Engineer: The target is a bacterial SET domain-containing protein: MSPRFVTRSSSIHGKGVFAAVDIPAEEILIEYSGKRITSQQAERLHGNNSETGHTFLFSVNEKFLIDGNTGGNSSRWFNHSCAPNCQAQVHVNINGDERKDKVLIESLRPIRAGEELTYDYGLDLPPPHSKRLKKIWECRCGAKNCTGTLLKPRKPAAKKGAAKTSVRKTKA

The starting minibinder is: MKIVFLFVSKSGEFAIVRIEDGKLKVKLSGGEEVPADPSKIKRIIRYFERGEILKFAKFIDEILKENLGVNFEIDSVYVRVTN

The two are predicted to dock like this:
Amino acid sequence: MSPRFVTRSSSIHGKGVFAAVDIPAEEILIEYSGKRITSQQAERLHGNNSETGHTFLFSVNEKFLIDGNTGGNSSRWFNHSCAPNCQAQVHVNINGDERKDKVLIESLRPIRAGEELTYDYGLDLPPPHSKRLKKIWECRCGAKNCTGTLLKPRKPAAKKGAAKTSVRKTKA
Amino acid sequence: MKIVFLFVSKSGEFAIVRIEDGKLKVKLSGGEEVPADPSKIKRIIRYFERGEILKFAKFIDEILKENLGVNFEIDSVYVRVTN
Repeated sequence: MSPRFVTRSSSIHGKGVFAAVDIPAEEILIEYSGKRITSQQAERLHGNNSETGHTFLFSVNEKFLIDGNTGGNSSRWFNHSCAPNCQAQVHVNINGDERKDKVLIESLRPIRAGEELTYDYGLDLPPPHSKRLKKIWECRCGAKNCTGTLLKPRKPAAKKGAAKTSVRKTKA
Repeated sequence: MKIVFLFVSKSGEFAIVRIEDGKLKVKLSGGEEVPADPSKIKRIIRYFERGEILKFAKFIDEILKENLGVNFEIDSVYVRVTN
């Protein structure tokens, strides 16, 4: 079987993943693999990732994340786009075991060979988003609707709302 | 109305079950989509909506076996409903 993707240099960021063949819409492409860690473990191990602009952490559910730096696959190299051709989705375990929920990346539309595969990282850091933080999480995807940052715009949350501390993947 | 089920097996294989316009179609990821018996649509939807998850999983595995010749053994699912 020929591989459907290839990892190589990207004009968006460092490395990227590209379609090696035409891919139909609504196709499961790859699992976001890596070491499953608890939210508490993520805080201890990667607590300042929002300040460095580097992460391979993917939030799965309320209790678990996947650390793509450990035992990961090429999914960790998918770049962000503000107008993506892929989507990352949480697949729930059929028996309700939250430890076995998975993250799968799927195509949103038909993708031609040679296109870079991207998804919306959904990076939801608590405000305010300073110029420094927006620079750390700069976006160069080139989409018409791009704001220049991976950070989601949002209004400040009410105090009792839980701040989202998980950070998805990005690269300098 | 269109319903798409995306499945991962215990062995890490992917399957897609699509319900659209009264038709039932199934495939393995990267394979060709084939039609399946549309009379099974109502049971698929009923098991899923009622939360009869073991019956749902068993029934889907039977459909995949009958139409694709695979012993799939569902591990996880995602569902999408669109217009």

Analyst: All structures and outcomes here are computed predictions, with nothing measured in a lab.

Engineer: Do the binder edits S29A and V77I compromise predicted binding relative to the start?

Analyst: No, they improve it, and this mutant becomes the current lead. Loop residue 29 gives up hydrogen bonds to target E27 and I28, while residue 77 in strand 4 keeps its backbone pairing with target V92. The contacts don't explain the gain, and neither edit can be credited alone.

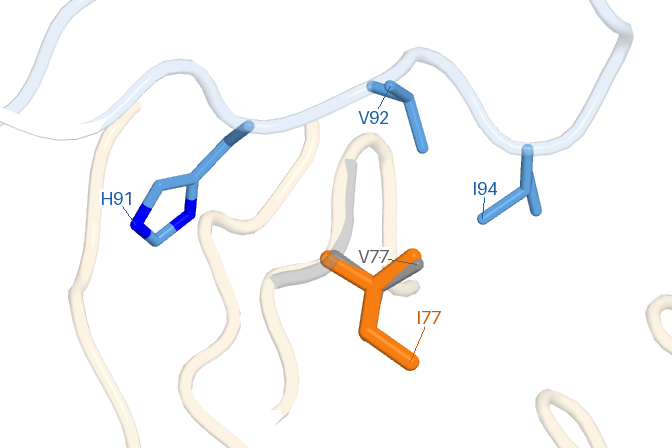
V77I beside target H91, V92 and I94, with the old side chain gray, the new one orange and target residues blue. The close-ups each come from a single predicted structure, whose polar contacts are dashed; some don't hold up in repeat predictions, and the text doesn't count them.

Engineer: Is the L6Y mutant worse at binding than the current lead?

Analyst: No, it's predicted to be better, so it carries forward. Leucine in strand 1 rests against target I28. Tyrosine keeps that contact, reaches target Q89 and E106, and hydrogen-bonds to E106. Its length and hydroxyl probably suit this partly polar patch.

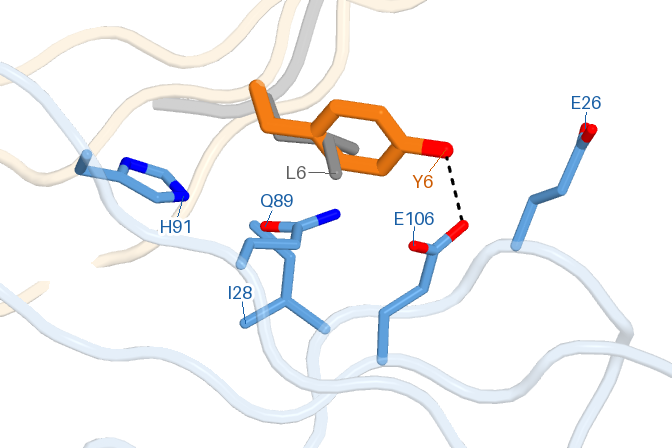
L6Y with target I28, Q89 and E106.

Engineer: Would V4A with V8M hurt the binder's grip?

Analyst: Yes, predicted binding weakens sharply. In strand 1, residue 4 loses its faint contact with target E26, and residue 8 trades target H91 for E31. Binder K2 also loses its salt bridge to E26. Either edit could be responsible.

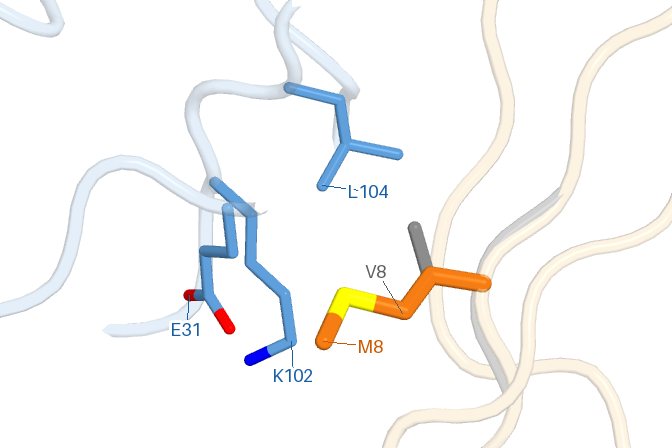
V8M with target E31, K102 and L104, the old binder overlaid on the new pose.

Engineer: Does I77M compromise binding?

Analyst: No, it roughly matches the current lead in the predictions. Both residues pair with the backbone of target V92 and lie against I94, so either hydrophobic side chain seems adequate. Isoleucine stays.

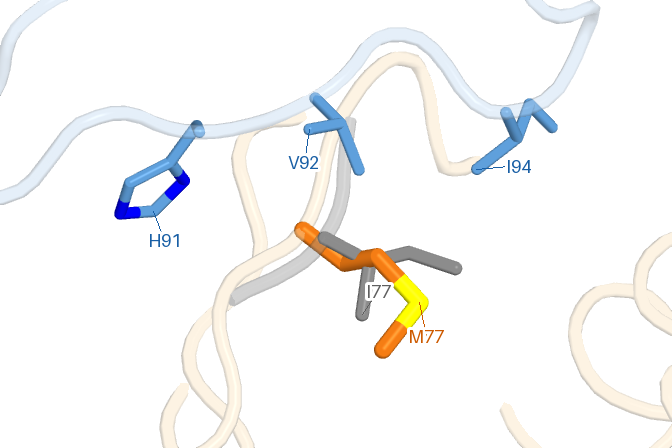
I77M with target H91, V92 and I94.

Engineer: Is the mutant with V4K and I77N worse at binding?

Analyst: Yes, it's predicted to be far worse, despite a salt bridge from K4 to target E26. Asparagine keeps the backbone pairing but loses target I94, and binder Y6 loses its hydrogen bond to target E106. A polar residue may suit position 77 poorly, though the edits aren't separated.

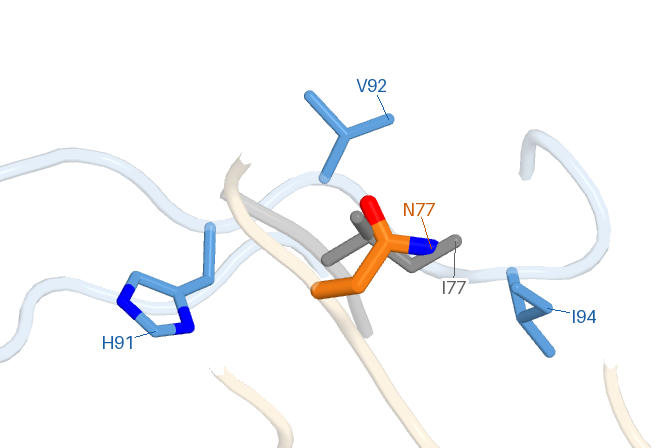
I77N with target H91, V92 and I94.

Engineer: Would R80Y hurt the grip?

Analyst: Yes, it's expected to weaken it greatly. Arginine in strand 4 forms salt bridges with target E26 and E106, which neutral tyrosine cannot replace. That is a plausible cause, but the mutant has no reliable pose to inspect.

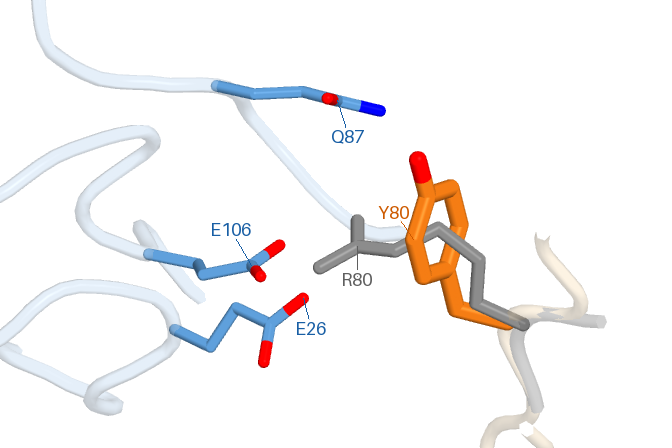
R80Y overlaid on the earlier pose, with target E26, Q87 and E106.

Engineer: Does V8N compromise binding?

Analyst: Yes, severely, in the predictions. Valine sits against target H91, K102 and L104, while asparagine retains only K102. The polar amide probably fits this nonpolar contact poorly.

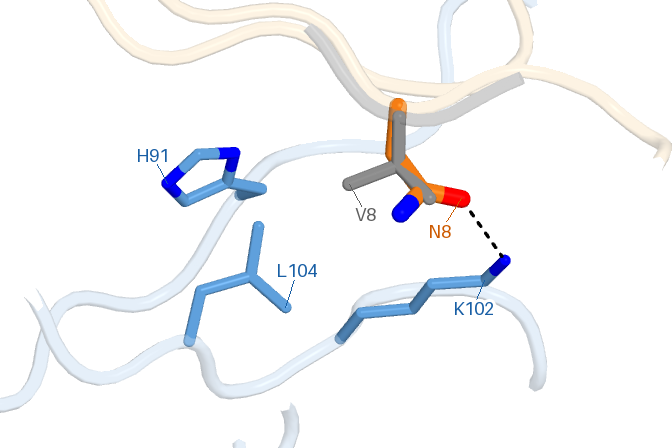
V8N with target H91, K102 and L104.

Engineer: Is the D75P mutant worse at binding?

Analyst: Yes, it's computed to be much worse, and its placement is uncertain. In strand 4, D75 makes backbone hydrogen bonds with target N93 and I94 and a salt bridge with K102. Proline lacks an amide hydrogen and constrains the backbone, so it likely disrupts the pairing.

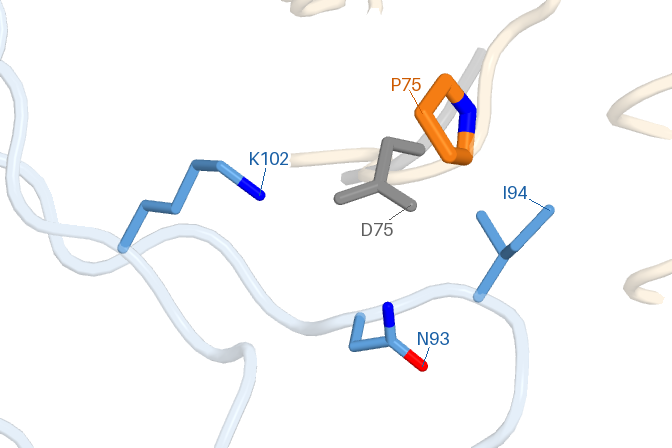
D75P overlaid on the earlier pose, with target N93, I94 and K102.

Engineer: Would Y6L with A29P hurt the grip?

Analyst: Yes, modelled binding falls steeply. Leucine keeps target I28 but gives up Q89 and E106, undoing the earlier gain. Proline presses on target E27, which alanine only grazes, and its share of the loss is unclear.

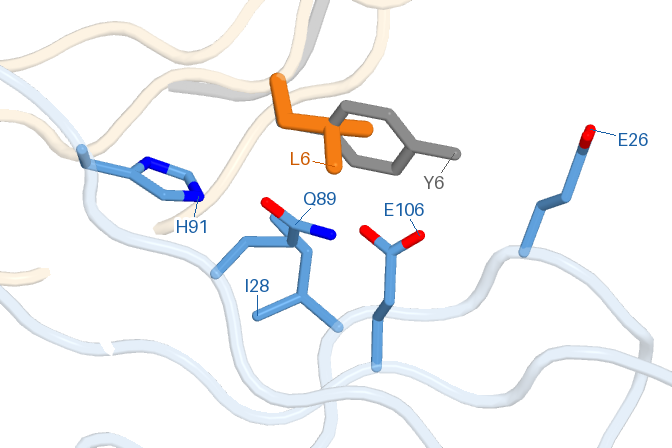
Y6L with target I28, Q89 and E106.

Engineer: Does F14M compromise binding?

Analyst: Yes, the predicted loss is large. Both side chains reach from strand 2 to target I28 and L104, so the contacts don't explain it. A rigid, flat ring may cover that surface better than a flexible chain.

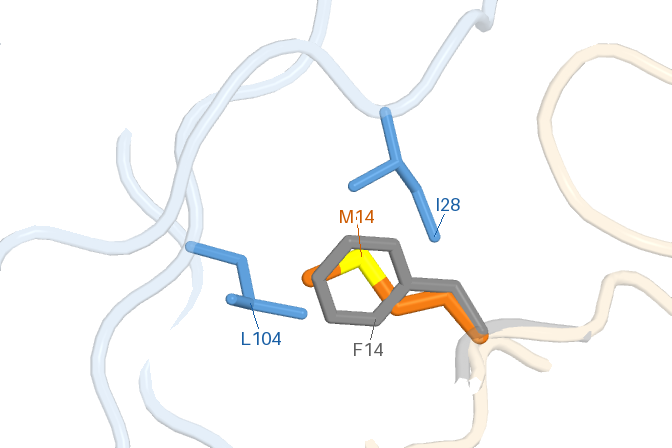
F14M with target I28 and L104, the old binder overlaid on the new pose.

Engineer: Is the mutant with D75Y and Y78H worse at binding?

Analyst: No, its prediction is comparable, and neither edit is kept. Y75 preserves the backbone bonds and replaces the salt bridge with packing against target K100 and K102. Along the same strand, H78 keeps target Q89 and H91 and adds a hydrogen bond to Q89. The charge at 75 looks dispensable, unless histidine compensates.

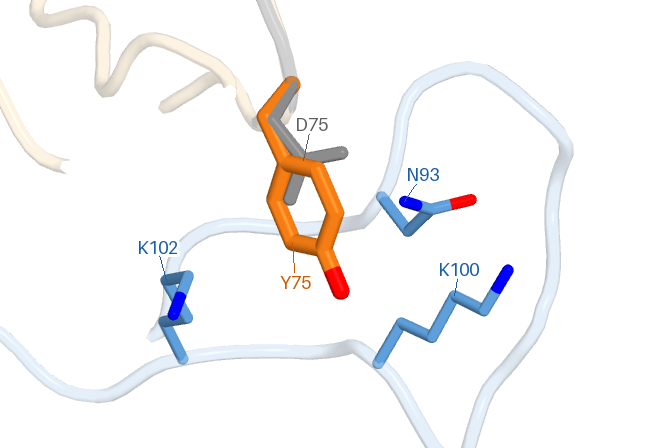
D75Y with target N93, K100 and K102.

Engineer: Would I74F hurt the grip?

Analyst: Yes, predicted binding is far weaker. This loop residue goes from brushing target I94 to resting on it, but binder L54 and I77 lose their contact with I94. The ring may crowd them out.

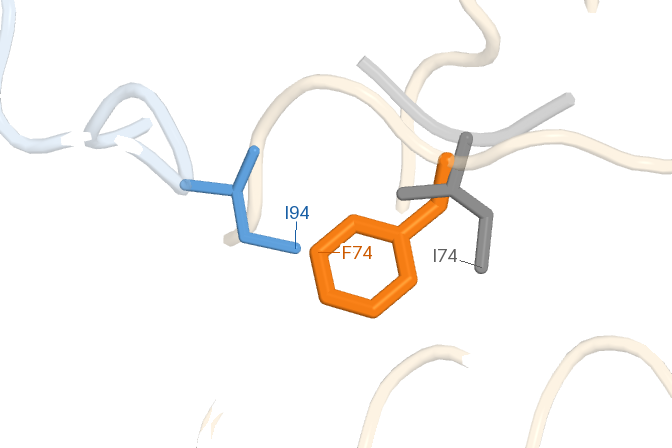
I74F with target I94.

Engineer: Does V8W compromise binding?

Analyst: Yes, heavily, and the prediction yields no dependable pose. Tryptophan is probably too bulky for valine's place against target H91, K102 and L104.

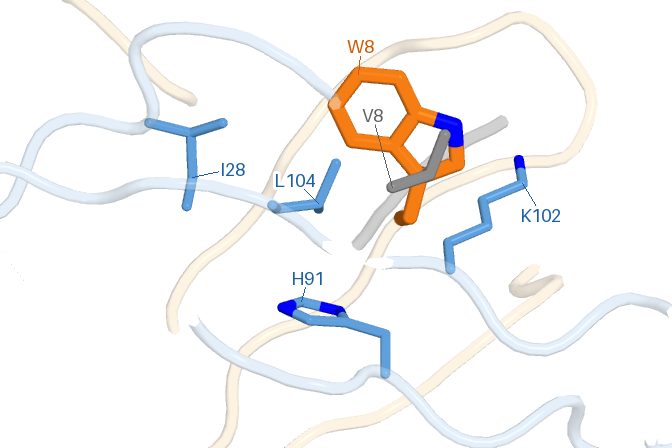
V8W with target I28, H91, K102 and L104.

Engineer: Is the F14Y mutant worse at binding?

Analyst: No, it's predicted to be comparable. Tyrosine still covers target I28 and L104, consistent with a preference for an aromatic ring. The current lead keeps phenylalanine.

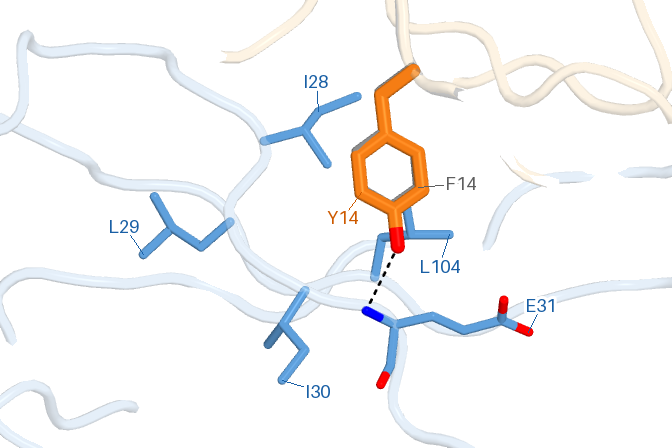
F14Y with target I28, I30, E31 and L104.

Engineer: Would F14Y with Y78I hurt the grip?

Analyst: Yes, expected binding drops greatly. F14Y alone is tolerated, which points to Y78I. Isoleucine still meets target Q89 and H91, and Y14 adds a hydrogen bond to the backbone of target E31. Binder Y6 and V8 lose some contacts, but those shifts may not explain the drop.

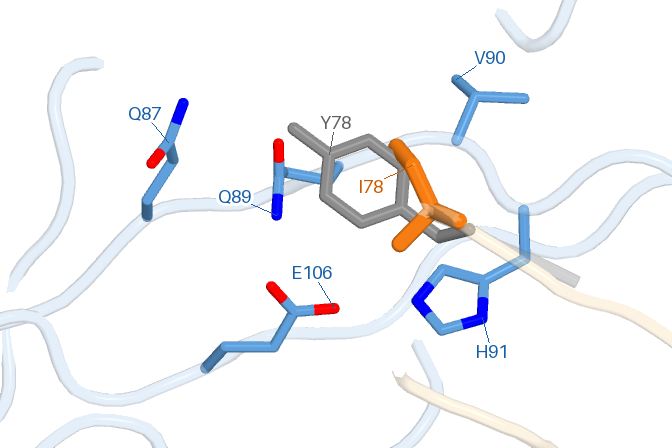
Y78I with target Q89, H91 and E106.

Engineer: Do G30E and S76W compromise binding?

Analyst: Yes, the prediction is far worse, with no trustworthy pose. In the current lead, the loop backbone at G30 hydrogen-bonds to target E27, and S76 in strand 4 to target H91. Larger residues could distort the loop or crowd the strand, and either might be the cause.

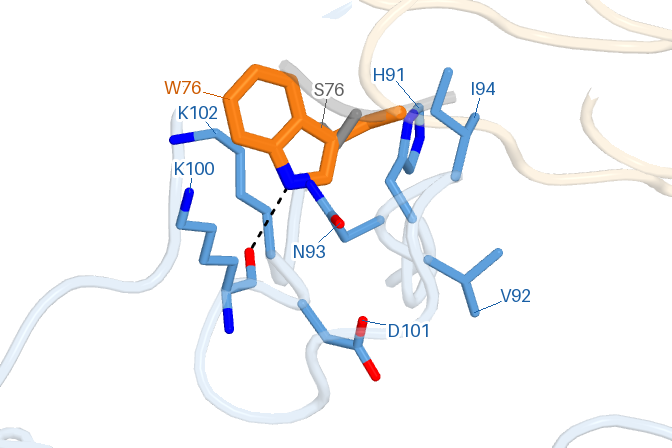
S76W with target H91, N93 and K102.

Engineer: Is the Y78R mutant worse at binding?

Analyst: No, it's predicted to be better and becomes the current lead. Arginine keeps target Q89 and H91 and adds a salt bridge to E106, the likely source of the gain. Binder Y6 loses target Q89 and its hydrogen bond to E106, and binder V8 loses target H91. The Y78I mutant shares those losses, so they alone don't decide the outcome.

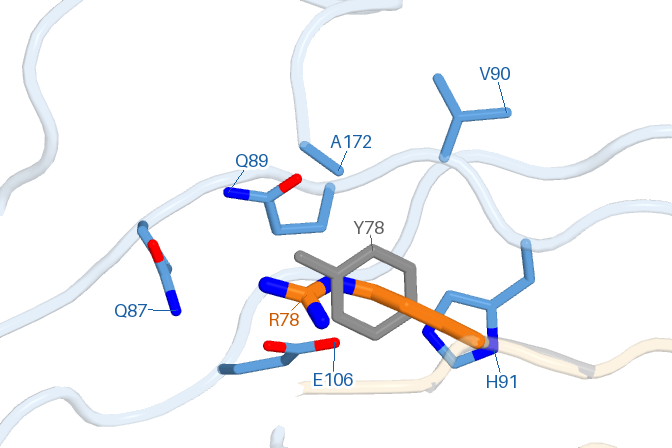
Y78R with target Q89, H91 and E106.

Engineer: Which design ranks best overall?

Analyst: The one carrying L6Y, S29A, V77I and Y78R, predicted with a confident interface to bind far better than the start: MKIVFYFVSKSGEFAIVRIEDGKLKVKLAGGEEVPADPSKIKRIIRYFERGEILKFAKFIDEILKENLGVNFEIDSIRVRVTN

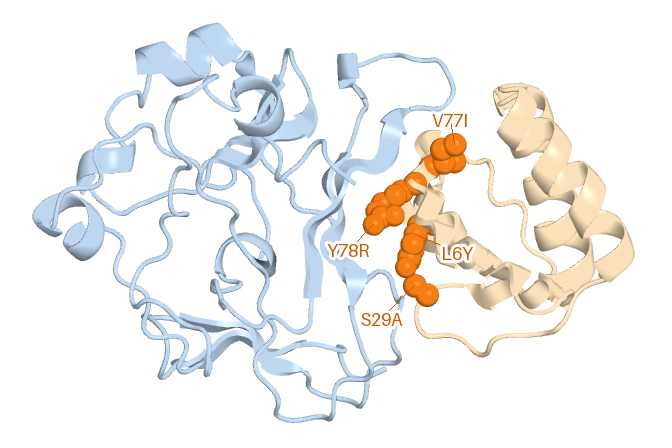
The final complex, with the target pale blue, the binder pale orange and side chains that differ from the start as orange spheres.

Engineer: What does this target want from a binder?

Analyst: The predictions favor a strand whose backbone at 75 and 77 pairs with target V92 through I94, with isoleucine or methionine at 77. Around target I28 and L104, they favor tyrosine at binder position 6, compact valine at 8, and phenylalanine or tyrosine at 14. Positive side chains complement the acidic surface: binder K2, R18 and R80 meet target E26, binder K27 meets target E27, and binder R78 meets target E106.

On the binder, the predictions disfavor asparagine or tryptophan at 8, methionine at 14, phenylalanine at 74, proline at 75, tyrosine at 80 and probably isoleucine at 78. A polar residue at 77 and added bulk at 30 or 76 also look risky, though that evidence comes only from paired edits.